Antibody replacements at the interface with a gene transfer agent protein

The antibody Fv covers a largely helical surface of its target, a gene transfer agent protein. Alanines and larger nonpolar side chains lie among charged residues there, with loops at the margins. All structures and binding effects are computed, not measured, and may be mistaken.

Target sequence: MANPYAGEVALTVDGQTYAMKLTLGVLAELEHELEAGSLVAVVERFEAGQYRTRDVLLLLKAGLRGGGWTGQIGDLAQADIEGGPIHAARAAATLLARAFALPETASGP

Starting antibody: VH: QITLKESGPTLVKPTQTLTLTCTVSGFPLVTSIMHWIRQPPGKALEWLGVIQVDDIKRYNAAFMSRLTITKDNSKNQVVLTMNNMDPVDTATYYCARVNLRIQYFDYWGQGTLVTVSS VL: DIQMTQSPSSLSASVGDRVTITCKASQDISKYLAWYQQKPGKAPKLLIYDASSRYTGVPDRFSGSGYGTDFTFTISSLQPEDIATYFCQQRRSSTRTFGQGTKLEIK

Predicted structure:
Amino acid sequence: MANPYAGEVALTVDGQTYAMKLTLGVLAELEHELEAGSLVAVVERFEAGQYRTRDVLLLLKAGLRGGGWTGQIGDLAQADIEGGPIHAARAAATLLARAFALPETASGP
Amino acid sequence: QITLKESGPTLVKPTQTLTLTCTVSGFPLVTSIMHWIRQPPGKALEWLGVIQVDDIKRYNAAFMSRLTITKDNSKNQVVLTMNNMDPVDTATYYCARVNLRIQYFDYWGQGTLVTVSS
Amino acid sequence: DIQMTQSPSSLSASVGDRVTITCKASQDISKYLAWYQQKPGKAPKLLIYDASSRYTGVPDRFSGSGYGTDFTFTISSLQPEDIATYFCQQRRSSTRTFGQGTKLEIK
């Protein structure tokens, strides 16, 4: 089960649930794969409501990789993501928000 | 153009429940993090709470027994509910958006003054 | 909670003056401090984030510095439109806390 205080986000892909997280290793991979040149540009598109399907899929792939998923982006594009496109976008935005947040110190539930 | 606007009653009696609505436009609430902050007259701003993109909520410990924050993405609305109001809760109430990257409040509503009196 | 103590509480200065406002945190907050401007009856506006970074569209005369517990906000040459109250805010903890504000007036 995903722990939001550890920066994790749950996603169910083809009936299997993963605890996604943007680790340092997967962030490095994500920066390499981005055509826009940087994660900053992806975040700006999310804030403006102008994110692309590829932005969502790349973020989900990176988060899934951090949670132990081993597929490729093409596999994810064909997969059954529980909750559909809106849930996928929310999950991607949540991953971004948790990647930039400071660690919890003492104020969690 | 990004806008946030607080609406709700301007006068509340002690013990009553306050409900304030923040209506946003110019950005997608569904992928946004929203906060409530208040300012009592002549005092510092006080953070009340946050609702995350995935609806996880955190409240200031001083108020957490009385606060509920909810979000309706289809209406672009964030709602603050604060139970058992007291005259010390008289304040201007703001909603604010967190910029996802810098994690500070980049846009605020203009605020609404709520007076709590008998 | 992290206490933010701001000084002075009010300040009068002339157009062209250099204005300095300080903010002291009760514990180490690293660089995680912002400065806001609030004009009477208006929403706060973000000016400086992470102690020293200017937010988009903010004029060069506004700057910030500091690390740890002691922070400074500076207006290099005061303009008439800078009449406002200025607040610091920390985000080192999830419970965001604010300085009490500095009311700036033009002589």

Numbering is sequential along each chain. Antibody residues are marked VH or VL, and unmarked residues belong to the target. Each candidate is built on and compared with the baseline, the best design so far.

The first candidate combines VH p.Leu100Met in CDR-H3 with VL p.Tyr32Arg in CDR-L1. The leucine rests against Glu47, with a backbone hydrogen bond to it, and the tyrosine touches Leu102. Predicted binding is greatly reduced. The antibody cannot be placed reliably, so its new contacts are unknown. A more flexible methionine or a new charge beside nonpolar Leu102 could be responsible.

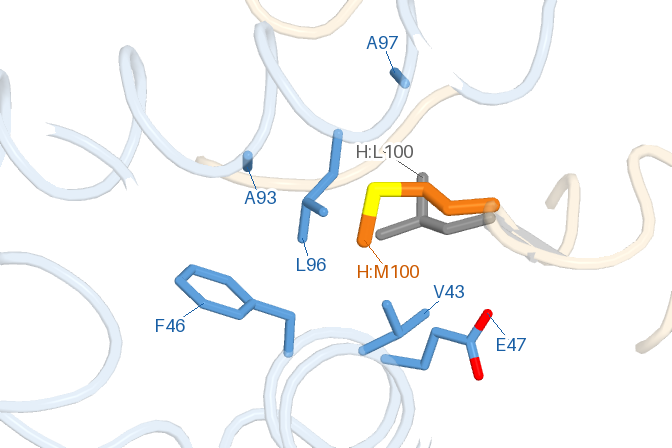
VH p.Leu100Met, with the old side chain gray, the new one orange, and target residues including Val43, Phe46 and Glu47 blue. Only one of the repeated predictions is pictured each time, with dashes for its possible hydrogen bonds; a bond that most other predictions lack is treated as absent in the text.

In CDR-L3, VL p.Arg91Glu reverses the charge of a residue that lies against Leu102. This candidate underperforms severely in silico and yields no dependable structure. Glutamate may be too short, or unsuitably charged, to take the arginine's place along this target loop.

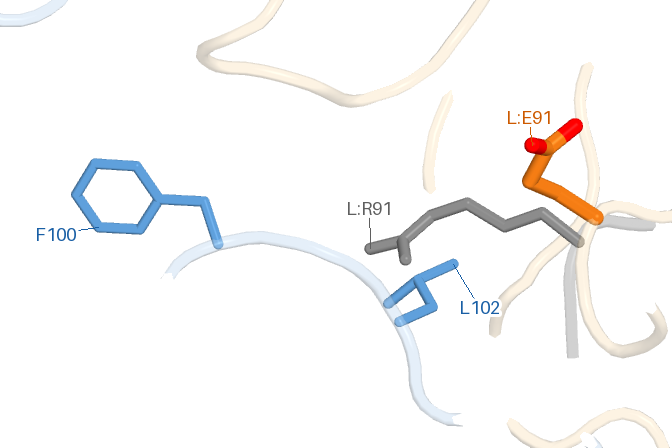
VL p.Arg91Glu beside target Phe100 and Leu102.

VL p.Arg91Leu alters the same neighbour of Leu102, together with VH p.Asp55Tyr in CDR-H2, where the aspartate forms a salt bridge with Arg90. The pair is predicted to be very harmful, and its contacts are uncertain. Tyrosine cannot keep the salt bridge, and leucine lacks the reach and hydrogen-bond donors of arginine. Either loss might account for the result.

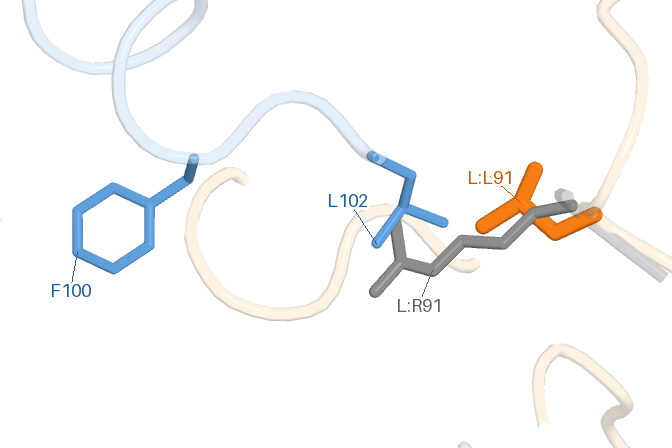
VL p.Arg91Leu beside target Phe100 and Leu102.

Two CDR-H2 replacements follow, VH p.Gln52Trp and VH p.Asp54Glu. The glutamine has no consistent partner, whereas the aspartate touches Thr94 and pairs with the charge of Arg98. Predicted binding is sharply reduced, with no trustworthy arrangement of the complex. Tryptophan may crowd the loop, or the longer acid may misalign the salt bridge.

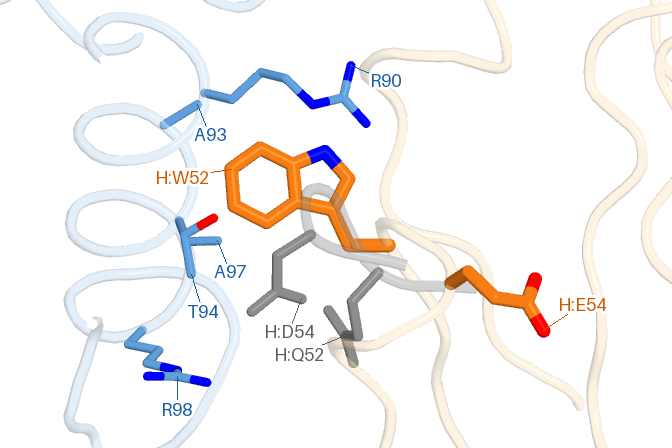
VH p.Gln52Trp and VH p.Asp54Glu near target Arg90, Thr94 and Arg98.

VH p.Val53Ser in CDR-H2 comes with VH p.Asn99Tyr in CDR-H3. The valine sits against Arg90 and Thr94 and makes a backbone hydrogen bond to Arg90, while the asparagine hydrogen-bonds to Glu47. In silico, the candidate underperforms by a wide margin. Its position is unresolved, but lost nonpolar contact from the valine and crowding by the tyrosine are both plausible causes.

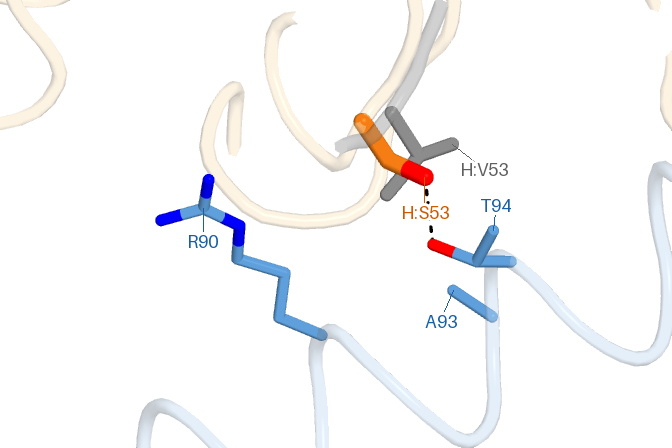
VH p.Val53Ser with target Arg90, Ala93 and Thr94.

VH p.Val53Ile and VH p.Leu100Phe enlarge the valine next to Arg90 and Thr94 and the leucine next to Glu47. Predicted binding is essentially unchanged, and the starting antibody remains the baseline. Both backbone hydrogen bonds persist, the isoleucine meets Arg90 and Ala93, and the phenylalanine lies against Glu47. Elsewhere, VH Asp54 loses contact with Thr94, and VH Asn99 loses its hydrogen bond to Glu47. Both replaced positions appear to tolerate larger hydrophobic residues, at least together.

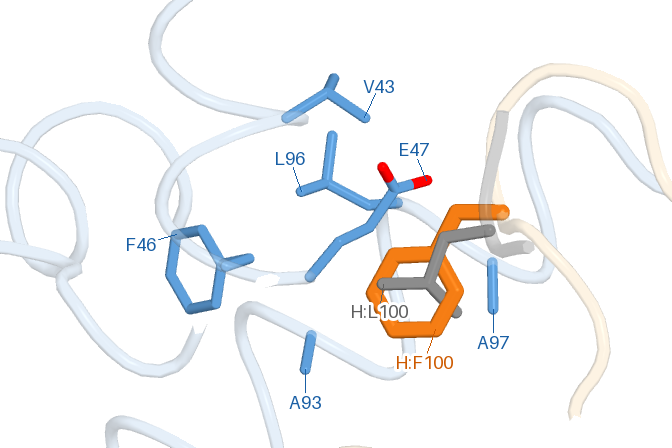
VH p.Leu100Phe among target Val43, Phe46, Glu47 and Leu96.

VL p.Ser94Thr adds a methyl group to a CDR-L3 residue that only grazes Glu104. It is predicted to be harmless but brings no gain and is not kept. The threonine remains just as peripheral, which probably explains the indifference. VH Asp106 now lies near the like-charged Glu47, at no evident cost.

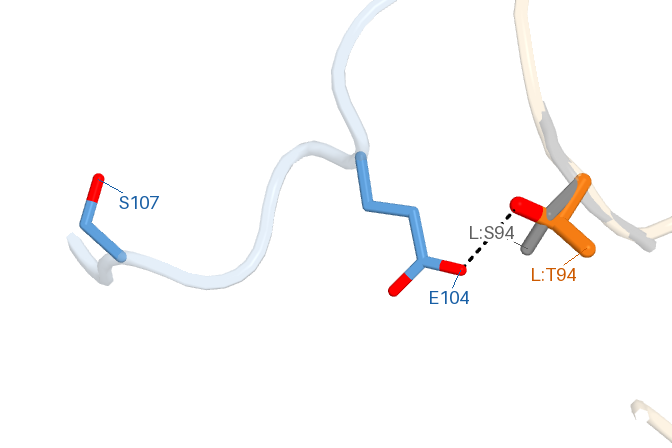
VL p.Ser94Thr near target Glu104 and Ser107.

VH p.Leu100Glu puts an acid in place of the leucine that contacts Glu47. This single replacement is predicted to be highly harmful. No reliable complex emerges, but repulsion from Glu47 and the cost of burying a charge near Val43, Phe46 and Leu96 are likely reasons. That reading fits the tolerance of phenylalanine, though it does not explain the methionine candidate, which also carries a VL replacement.

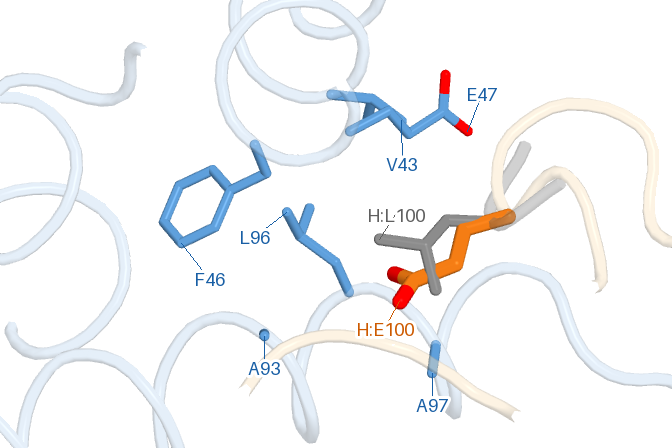
VH p.Leu100Glu laid onto the baseline's pose, with target Val43, Phe46, Glu47 and Leu96.

VH p.Arg101Tyr and VH p.Gln103Ile change two CDR-H3 residues that both lean on the target's Phe100. The candidate greatly underperforms the baseline in silico, and its interface cannot be defined. Long, flexible polar side chains may fit around that ring better than stiffer ones, although the two effects cannot be separated.

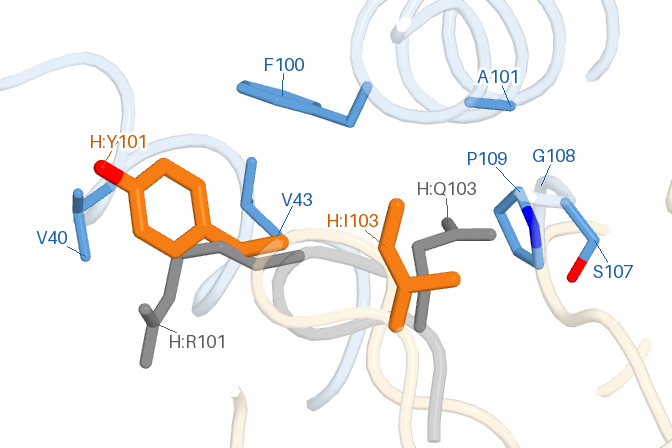
VH p.Arg101Tyr and VH p.Gln103Ile with target Val40, Val43, Phe100 and Ala101.

In CDR-H1, VH p.Pro28Ile replaces a proline touching Gly49, and VH p.Ile33Leu alters a residue in marginal contact with Ala97. Predicted binding is reduced, and the modelled placement is unreliable. A branched side chain may be too bulky beside Gly49, or the leucine may disturb the support of the antibody loop.

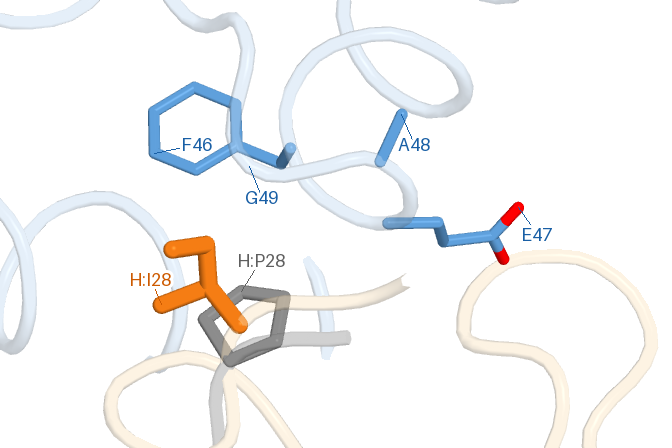
VH p.Pro28Ile beside target Phe46, Glu47, Ala48 and Gly49.

Also in CDR-H1, VH p.Pro28Ala is paired with VH p.Val30Phe, replacing the proline at Gly49 and a valine that contacts Arg90. This candidate outperforms the starting antibody in silico and becomes the baseline. VH Ala28 forms a main-chain hydrogen bond with the backbone of Glu47, VH Phe30 reaches Ile86 as well as Arg90, and VH Thr31 gains a hydrogen bond to the backbone of Phe46. VH Asn99 loses its bond to Glu47, and VH Val53 no longer nestles against Arg90. Alanine supplies the backbone NH that proline lacks, without the bulk of isoleucine, while phenylalanine covers more surface than valine. Either or both may produce the gain.

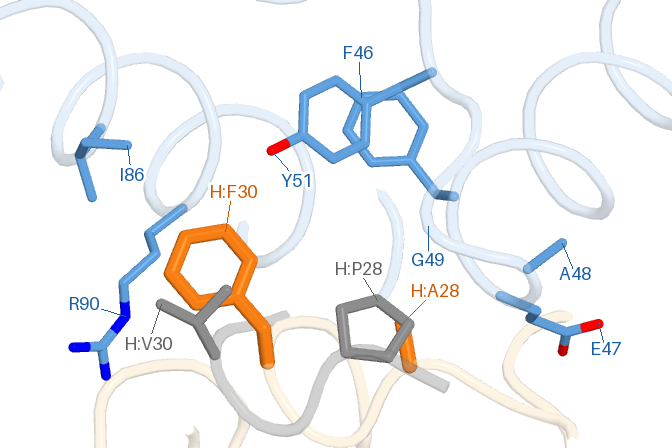
VH p.Pro28Ala and VH p.Val30Phe with target Glu47, Gly49, Tyr51, Ile86 and Arg90.

On this baseline, VH p.Val98Ile enlarges a CDR-H3 residue that has no lasting contact with the target. Predicted binding is about the same, so the valine stays. Isoleucine also fails to engage the target, suggesting that its extra carbon is accommodated away from the interface.

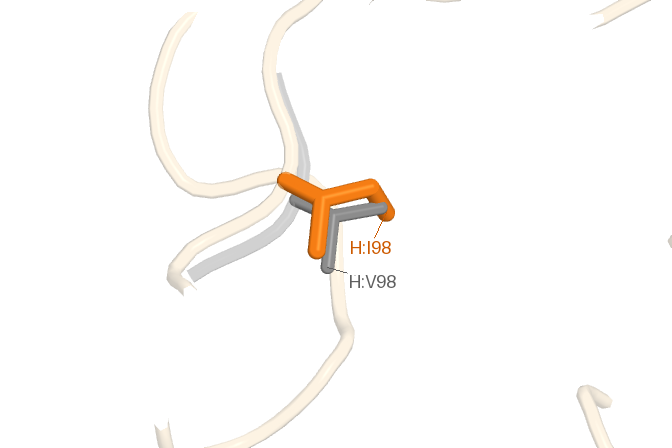
VH p.Val98Ile, with no target residue near enough to show.

VH p.Lys57Thr in CDR-H2 and VL p.Thr95Gln in CDR-L3 change two residues without regular target partners. The combination is predicted to be harmless, with no advantage, and is not carried forward. Neither new residue finds a partner, which is consistent with that result. Framework VH Lys71 comes close to the similarly charged Arg90 without apparent penalty.

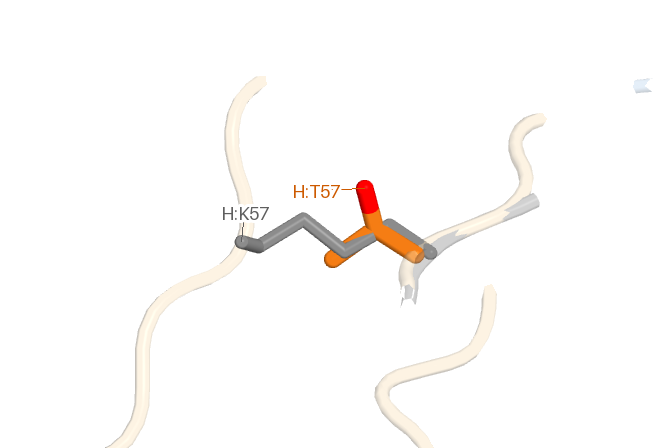
VH p.Lys57Thr, with no target residue within drawing range.

VH p.Asn99Gly removes a CDR-H3 side chain that, in the current baseline, only brushes Glu47. Predicted binding is greatly improved, and the candidate becomes the baseline. Glycine itself hardly meets Glu47, and the contacts change elsewhere. VH Phe30 gains a backbone hydrogen bond to Arg90, VH Val53 returns to Arg90 while leaving Ala93 and Thr94, and VH Lys71 lies near Arg90. The local contacts do not explain so large a gain. Glycine may relieve crowding or backbone strain and let the neighbouring loops settle, which would also fit the poor showing of the candidate with tyrosine here.

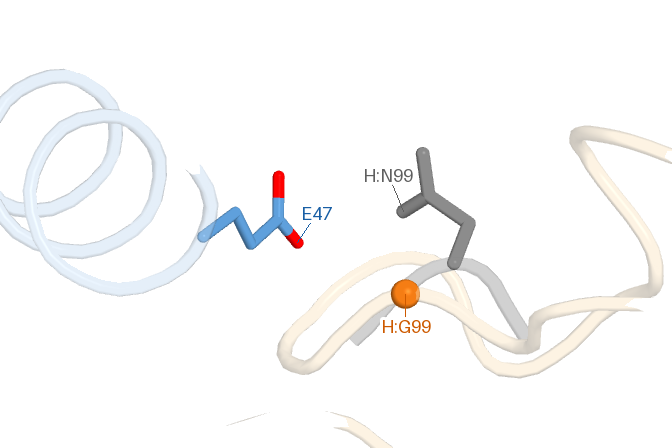
VH p.Asn99Gly beside target Glu47.

VL p.Gln27Ile makes a CDR-L1 position hydrophobic where the glutamine has no persistent target contact. Predicted binding is effectively unchanged, and the baseline stands. The isoleucine forms no stable contact either, probably because it lies outside the main interface.

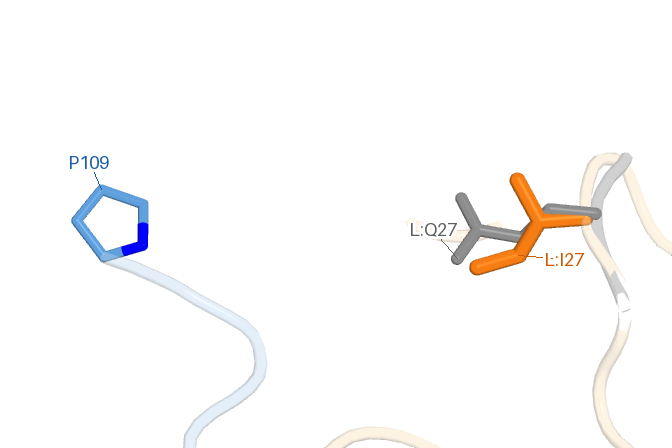
VL p.Gln27Ile with target Pro109.

The best design overall carries VH p.Pro28Ala, VH p.Val30Phe and VH p.Asn99Gly. It far outperforms the starting antibody in silico, and its interface is modelled with confidence.

Final antibody: VH: QITLKESGPTLVKPTQTLTLTCTVSGFALFTSIMHWIRQPPGKALEWLGVIQVDDIKRYNAAFMSRLTITKDNSKNQVVLTMNNMDPVDTATYYCARVGLRIQYFDYWGQGTLVTVSS VL: DIQMTQSPSSLSASVGDRVTITCKASQDISKYLAWYQQKPGKAPKLLIYDASSRYTGVPDRFSGSGYGTDFTFTISSLQPEDIATYFCQQRRSSTRTFGQGTKLEIK

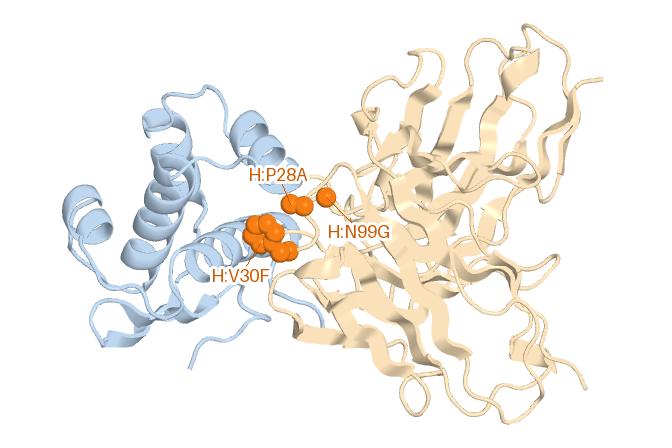
The whole final complex, with the target pale blue, the antibody pale orange and the replaced side chains as orange spheres.

The predictions favor a binder that engages this target around Glu47, Arg90 and Phe100. In the final model, Glu47 makes backbone hydrogen bonds with VH Ala28 and VH Leu100 and a salt bridge with VH Arg97. A small residue with a free NH at VH 28, paired with an aromatic at VH 30 against Tyr51 and Arg90, appears to suit this surface, as does leucine or phenylalanine at VH 100. Glycine at VH 99 is the only gain traced to a single replacement. Along the Arg90 helix, the models favor a branched hydrophobic residue at VH 53 and aspartates at VH 54 and VH 55, opposite Arg98 and Arg90 respectively. Around the target's Phe100, they favor long polar side chains: VH Arg101 spans Val40, Val43 and Phe100, while VH Gln103 and VL Arg91 hydrogen-bond to the backbones of Ala97 and Phe100. VH Ile56 and VH Arg58 add contacts with Pro4 and Tyr5.

The predictions argue most directly against glutamate at VH 100 or VL 91. Paired replacements also suggest avoiding bulk at VH 52 or VH 99, disruption of the CDR-H2 salt bridges, and changes to the residues that meet Phe100 and Leu102. Replacements at VH 57, VH 98, VL 27, VL 94 and VL 95 offer no computed benefit.